Biochemist: What is the target, and where does the binder sit?

Structural biologist: It is an HxlR family transcriptional regulator from Hyphomicrobiales. The site spans helices, strands and loops, with nonpolar patches among charged residues.

Biochemist: The target sequence is: MPGKTDLATFNCSLARALNDVGDWWTLLIIRDAFLGAQRFSEFQRSLGMARNTLSDRLERLCAAGVLLRGGALARPIYSLTEKGRALAPALVALQQWGDQFASENRPPVVVTDQRGRRLPRVKLVDSDGAEVGPDDLRFRPGPGADERTRARFQAVKSVRKVLK

Our starting minibinder, 87 residues long, is: GFREFREFMRNPRNRRIFERYRDAALELLRFVQSGGDYTSPAYRRRYRRLQRQFDRAAEELYQASPGELSEAIQSFDFFRYLFRRFQ

Predicted complex (target, then binder):
Amino acid sequence: MPGKTDLATFNCSLARALNDVGDWWTLLIIRDAFLGAQRFSEFQRSLGMARNTLSDRLERLCAAGVLLRGGALARPIYSLTEKGRALAPALVALQQWGDQFASENRPPVVVTDQRGRRLPRVKLVDSDGAEVGPDDLRFRPGPGADERTRARFQAVKSVRKVLK
Amino acid sequence: GFREFREFMRNPRNRRIFERYRDAALELLRFVQSGGDYTSPAYRRRYRRLQRQFDRAAEELYQASPGELSEAIQSFDFFRYLFRRFQ
Repeated sequence: MPGKTDLATFNCSLARALNDVGDWWTLLIIRDAFLGAQRFSEFQRSLGMARNTLSDRLERLCAAGVLLRGGALARPIYSLTEKGRALAPALVALQQWGDQFASENRPPVVVTDQRGRRLPRVKLVDSDGAEVGPDDLRFRPGPGADERTRARFQAVKSVRKVLK
Repeated sequence: GFREFREFMRNPRNRRIFERYRDAALELLRFVQSGGDYTSPAYRRRYRRLQRQFDRAAEELYQASPGELSEAIQSFDFFRYLFRRFQ
């Protein structure tokens, strides 16, 4: 069996995010929290998870700072933190992708604003507000890049120059 | 809810109970937002210790609070109020 990779040590923010929320149970728990679930029983009924698995995942999300466990000891509440709420655009984009490619444009659940209006497709914009399409994305080393990361992106740049 | 909280806070003893609750919540949040490896056993032990500390402070606040106020401290709106006031 392949060994487990420690994604937290990758020089890659996406890998580190997947370490926090890359398990599909954790993403579904986060979705349910956005939908208003707060109590263990609400998550359990919605997701059908075994008790010990749900308990472990909730603790992991709290330890990661995505959820906060609060309220009275006898009746704990799990709430999204600011870190957890910051996942909303990614969650909505993933759901919209699923609506198109996994639900044949017949979404079982729609995302709306607080007035009930459906949200348009999540899109990327540049600093001037113009939409950036997938073919216009460029990836470059950032301030956290190590030497291996920089070398990788230098090689990619050289191939693109040759292919012009 | 928040009117009862203002009355509750007029009592210096209640204010001190709330301050312990607030401080425990902020200590826990600062730790879990520090970017540490939440899967390591050492991290998990510290997380659990801070969570228990917060649980105890929350229980003290709950026991000192009248029923409607106790329900309010469990609400999402109370957590938003707390974090906006003390970030």

Structural biologist: All structures and binding effects here are computed and would need confirming by experiment.

Biochemist: The first round changes binder tyrosine 38 to arginine and glutamine 51 to serine. Is affinity likely to rise or fall?

Structural biologist: Tyr38 hydrogen-bonds to the target's Asn19 backbone and rests against Asp20, Arg60, Ala63 and Ala64; Gln51 bonds to the target's Arg69 backbone. Affinity is predicted to fall, so the starting design remains the current lead. No reliable bound structure emerges, and neither replacement can be blamed individually.

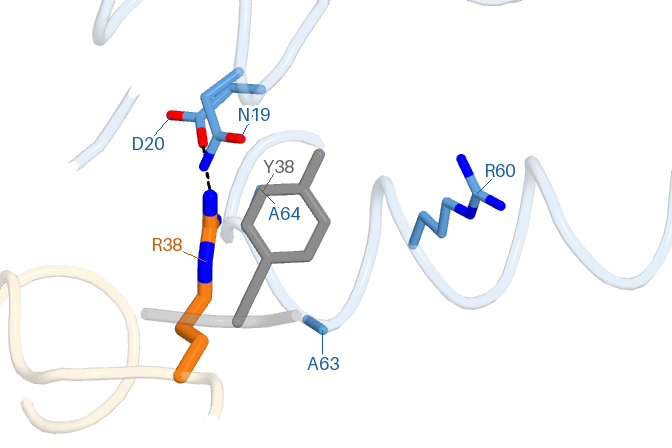
Tyrosine 38 to arginine, with the old side chain gray, the new one orange, and target residues including Asn19 and Arg60 blue. These views use one predicted model apiece and draw its polar contacts as dashes; only those that persist from model to model count as bonds in the text.

Biochemist: Which way, if any, would valine 32 to threonine move binding?

Structural biologist: Val32 lies against target Gly65. Predicted binding moves upward, and this becomes the current lead. Thr32 grazes target Cys62 through Gly65 and Lys83, while binder Phe79 reaches target Gly70. A hydroxyl may suit this partly polar helix end.

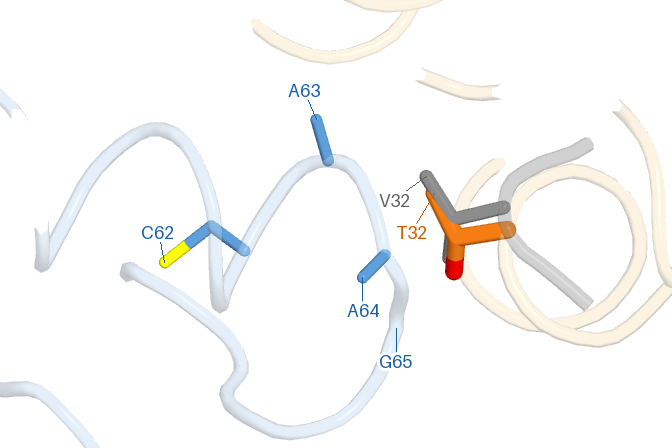
Valine 32 to threonine, beside target Cys62 through Gly65.

Biochemist: With leucine 29 to arginine and glutamine 51 to methionine, does the binder hold on as well?

Structural biologist: Leu29 touches target Leu68 and Thr81, and Gln51 has its backbone bond. It is predicted to hold far less well, so both are dropped. With no dependable pose, I can only suspect lost nonpolar packing or lost hydrogen bonding.

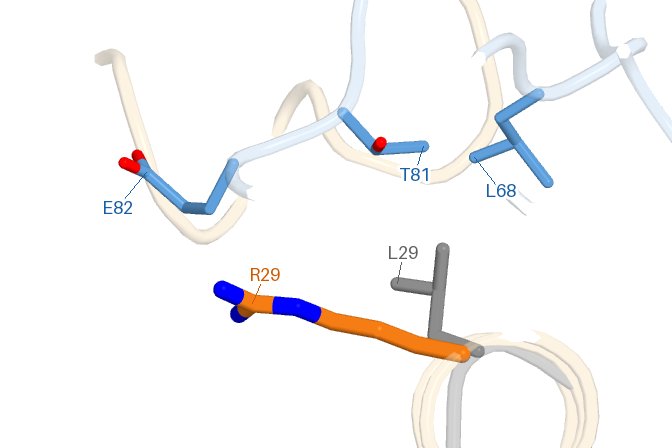
Leucine 29 to arginine, overlaid on the earlier pose, near target Leu68, Thr81 and Glu82.

Biochemist: Say we change tyrosine 47 to phenylalanine. Gain, loss or no real change?

Structural biologist: Tyr47 covers target Cys62 and Ala63. No real change is predicted, so tyrosine stays. Phenylalanine covers the same residues, suggesting the hydroxyl is dispensable. Binder Tyr38 also adds a hydrogen bond to target Asp20.

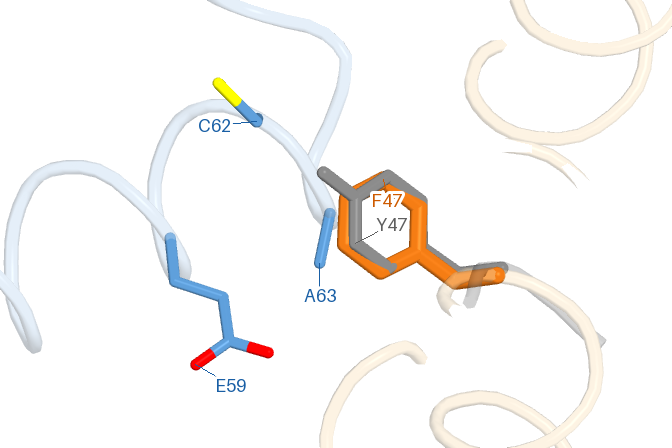
Tyrosine 47 to phenylalanine, beside target Glu59, Cys62 and Ala63.

Biochemist: How would glutamine 74 to aspartate change engagement?

Structural biologist: Gln74 only brushes target Gly71, Ala72 and Ile77. Modelled engagement strengthens, and we carry this forward. Asp74 forms a salt bridge with target Arg39 and sits against Ile77. That charge pairing probably outweighs the packing lost by binder Arg44 and Phe79.

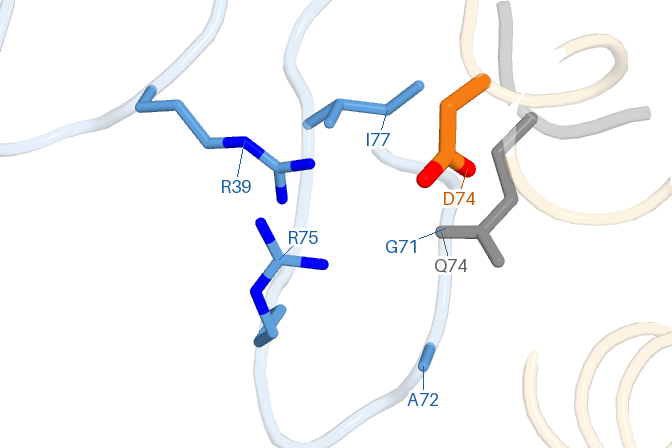
Glutamine 74 to aspartate, near target Arg39, Arg75 and Ile77.

Biochemist: Does glutamine 51 to arginine make a stronger or weaker binder than the current lead?

Structural biologist: Gln51 lies along target Arg69, bonding to its backbone. The prediction is weaker, so glutamine stays. Arginine keeps the bond but puts positive charge beside Arg69, probably causing repulsion. Binder Leu28 and Tyr38 lose some packing, and Arg48 loses its salt bridge to target Glu59.

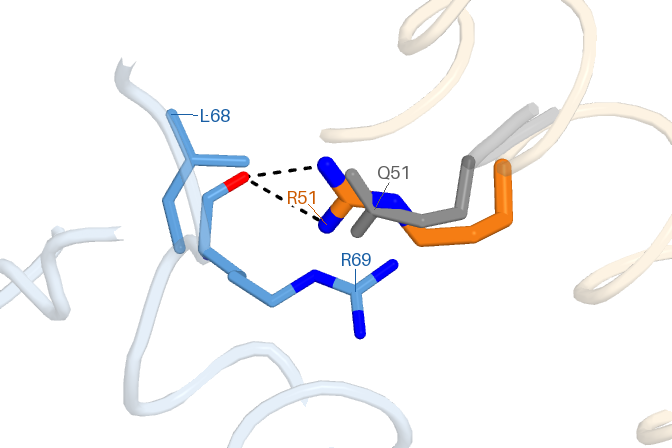
Glutamine 51 to arginine, beside target Leu68 and Arg69.

Biochemist: Is glutamine 51 to arginine plus binder glutamate 59 to aspartate likely to gain or lose affinity?

Structural biologist: The original residues bond to the backbones of target Arg69 and Leu73, respectively. The pair is expected to lose affinity and is set aside. Arg51 again meets a like charge, and binder Arg48 loses its bridge. Asp59 still touches target Leu73 but seems too short to hydrogen-bond.

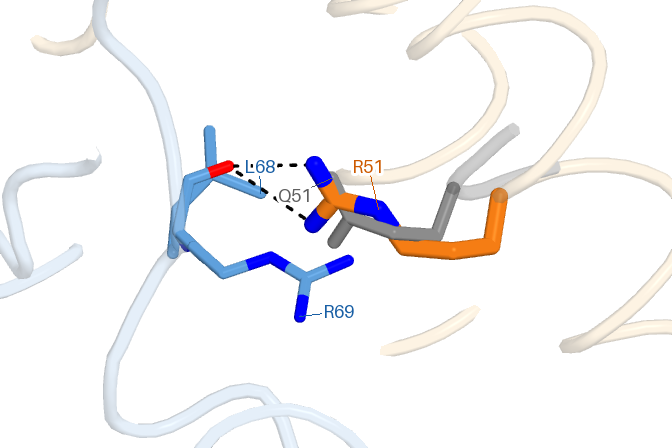
Glutamine 51 to arginine in the paired variant, near target Leu68 and Arg69.

Biochemist: In what direction would glutamine 51 to tyrosine move binding?

Structural biologist: Gln51 offers a slender amide to the target's Arg69 backbone. Computed binding moves sharply downward, so the current lead stands. There is no trustworthy pose to explain it, though a bulky ring may not fit there.

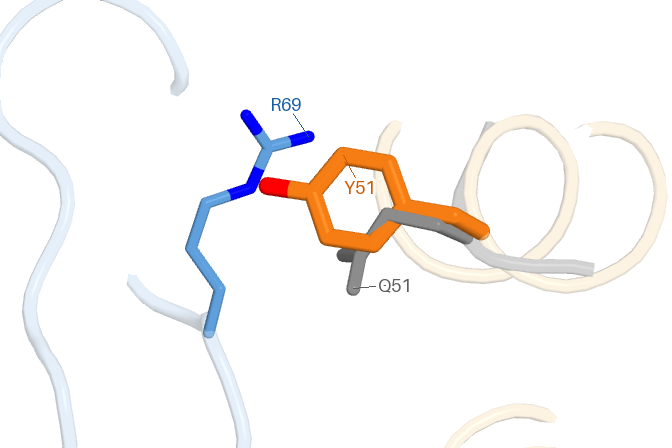
Glutamine 51 to tyrosine, overlaid on the earlier pose, beside target Arg69.

Biochemist: With arginine 48 to histidine, does it hold on as well as before?

Structural biologist: Arg48 pairs with target Glu59. The variant is predicted to hold about as well, and arginine stays. His48 hardly reaches that glutamate, but binder Arg44 takes over the salt bridge, which may compensate.

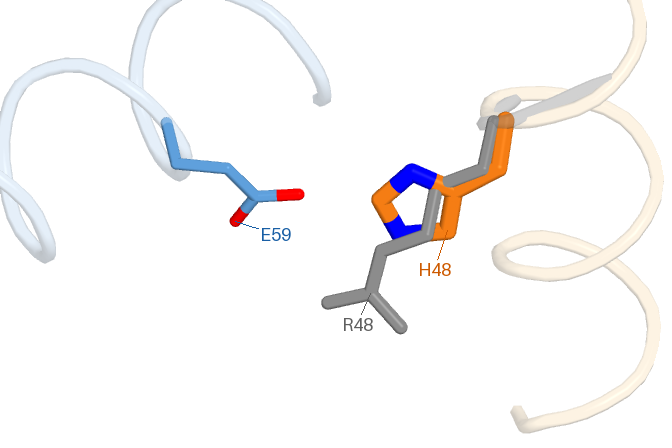
Arginine 48 to histidine, near target Glu59.

Biochemist: Suppose we change leucine 28 to glutamine and phenylalanine 54 to leucine. Gain, loss or neither?

Structural biologist: Both original residues press against target Leu68. A loss is predicted, so neither replacement is kept. Gln28 maintains contact, but Leu54 only skims target Leu68 and Arg69. Together, a more polar side chain and a smaller one probably cover that leucine poorly.

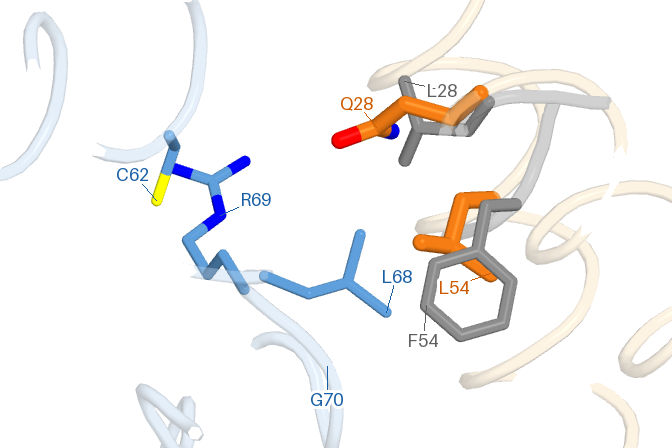
Leucine 28 to glutamine and phenylalanine 54 to leucine, around target Leu68 and Arg69.

Biochemist: What would aspartate 37 to serine with threonine 39 to aspartate do to engagement?

Structural biologist: Asp37 sits near the like-charged target Asp6, and Thr39 has no steady partner. Predicted engagement strengthens, and both join the current lead. Ser37 hydrogen-bonds to target Asn19, and Asp39 bridges to target Arg60. Binder Tyr38 shifts its hydrogen bond from target Asn19 to target Glu59. Relocating the negative charge plausibly trades repulsion for attraction, though the individual contributions are unknown.

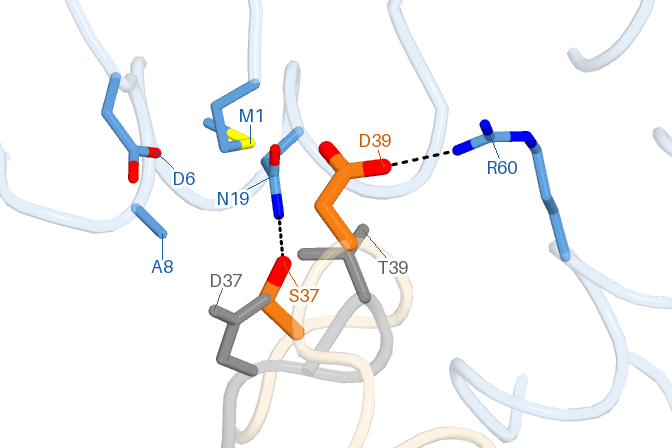
Aspartate 37 to serine and threonine 39 to aspartate, near target Asp6, Asn19 and Arg60.

Biochemist: Is the binder stronger or weaker with phenylalanine 76 to proline and phenylalanine 79 to glutamine?

Structural biologist: Phe76 leans on target Arg85, and Phe79 on target Leu68 and Ser79. It is predicted to be stronger, so both are carried forward. Pro76 meets target Gln38, while Gln79 hydrogen-bonds to target Ser79 and touches Ile77. Binder Phe83 settles onto target Leu68 as binder Leu29 leaves it, and binder Asp39 gains a bridge to target Lys4. The benefit may come from this whole rearrangement.

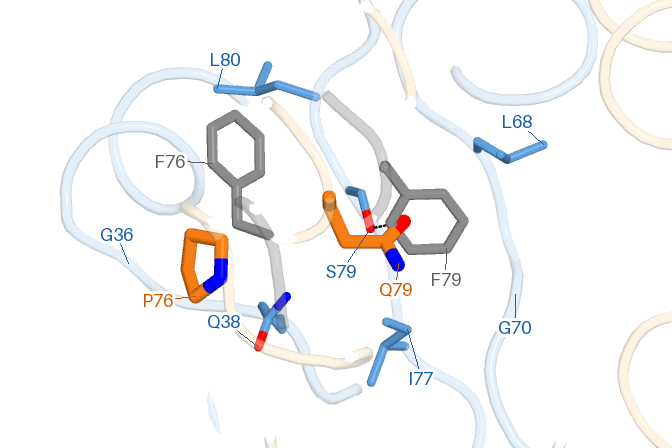
Phenylalanine 76 to proline and phenylalanine 79 to glutamine, near target Gln38, Ile77 and Ser79.

Biochemist: In this background, is tyrosine 47 to phenylalanine likely to gain or lose affinity?

Structural biologist: Tyr47 now contacts target Glu59, Cys62 and Ala63. Likely neither: predicted affinity holds, and tyrosine stays. The ring preserves those contacts, which probably explains it, although binder Asp39 loses its bridge to target Lys4.

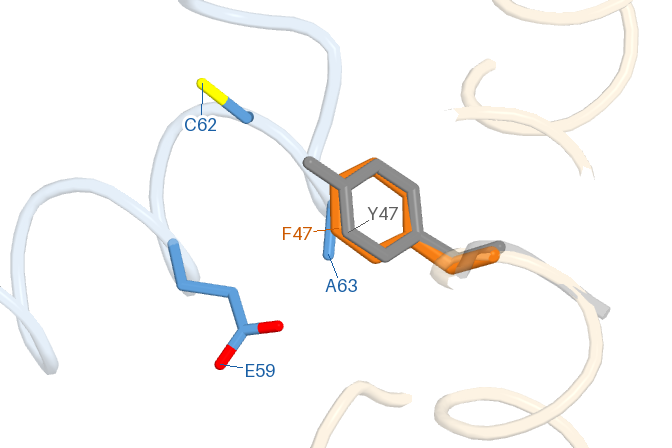
Tyrosine 47 to phenylalanine, with target Glu59, Cys62 and Ala63.

Biochemist: Where would aspartate 23 to arginine, together with tyrosine 47 to phenylalanine, move binding?

Structural biologist: Asp23 has no lasting target contact, and Tyr47 covers the same patch. Computed binding stays about level, so neither is adopted. Phe47 keeps the packing, and the bridge to target Lys4 again disappears. Arg23 finds no steady partner either, presumably making the charge reversal unimportant.

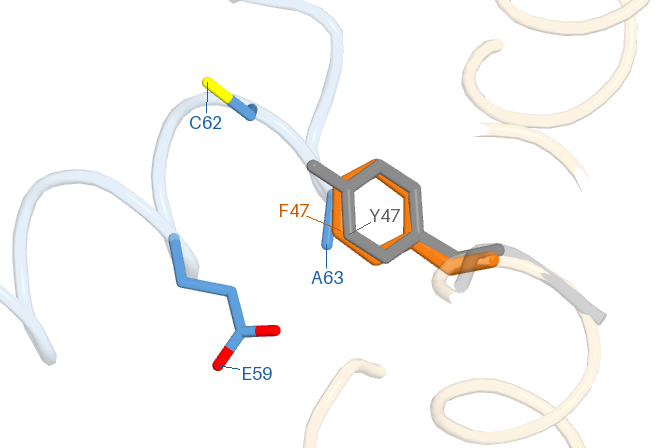
Tyrosine 47 to phenylalanine in the paired variant, near target Glu59, Cys62 and Ala63.

Biochemist: Does the current lead hold on as well with glutamine 51 to arginine?

Structural biologist: Gln51 still bonds to the target's Arg69 backbone. No, the predicted hold is far weaker, and glutamine stays. Arginine again keeps the bond while crowding a like charge. Binder Leu28, Asp39 and Tyr47 lose contacts, suggesting the disturbance spreads.

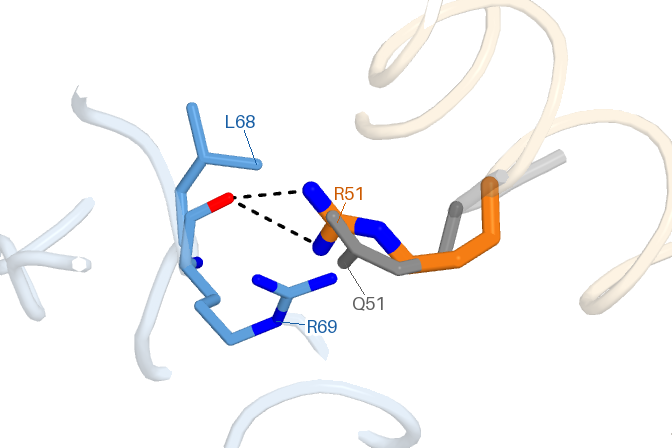
Glutamine 51 to arginine, with target Leu68 and Arg69.

Biochemist: Which design comes out best overall?

Structural biologist: The one carrying Thr32, Ser37, Asp39, Asp74, Pro76 and Gln79. It is predicted to bind far better than the start, with a confidently modelled interface.

Its sequence is: GFREFREFMRNPRNRRIFERYRDAALELLRFTQSGGSYDSPAYRRRYRRLQRQFDRAAEELYQASPGELSEAIDSPDFQRYLFRRFQ

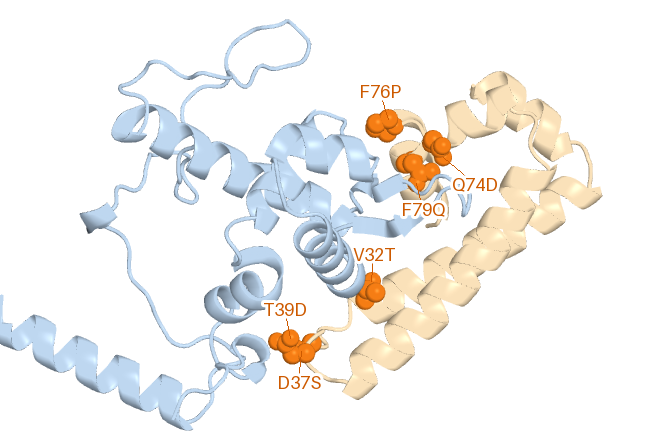
The final complex, with the target pale blue, the binder pale orange and side chains that differ from the start as orange spheres.

Biochemist: So what does this target want from a binder?

Structural biologist: The predictions favor nonpolar cover for target Leu68, from binder Leu28, Phe54 and Phe83, and a tyrosine or phenylalanine ring at binder position 47 over target Cys62 and Ala63. They favor glutamine at binder position 51, bonded to the target's Arg69 backbone; every variant replacing it fares worse.

Around that core, they favor binder acids facing target bases: Asp74 with Arg39, Asp39 with Arg60, and the unvaried Asp55 with Arg69. Small polar residues suit binder positions 32 and 37, and Pro76 with Gln79 suits the surface around target Gln38 and Ser79, though paired replacements share their credit. Binder positions 23 and 48 appear tolerant.

They argue against positive charge or a bulky ring at binder position 51 and, less certainly, against an acid beside target Asp6 or thinner nonpolar cover on target Leu68.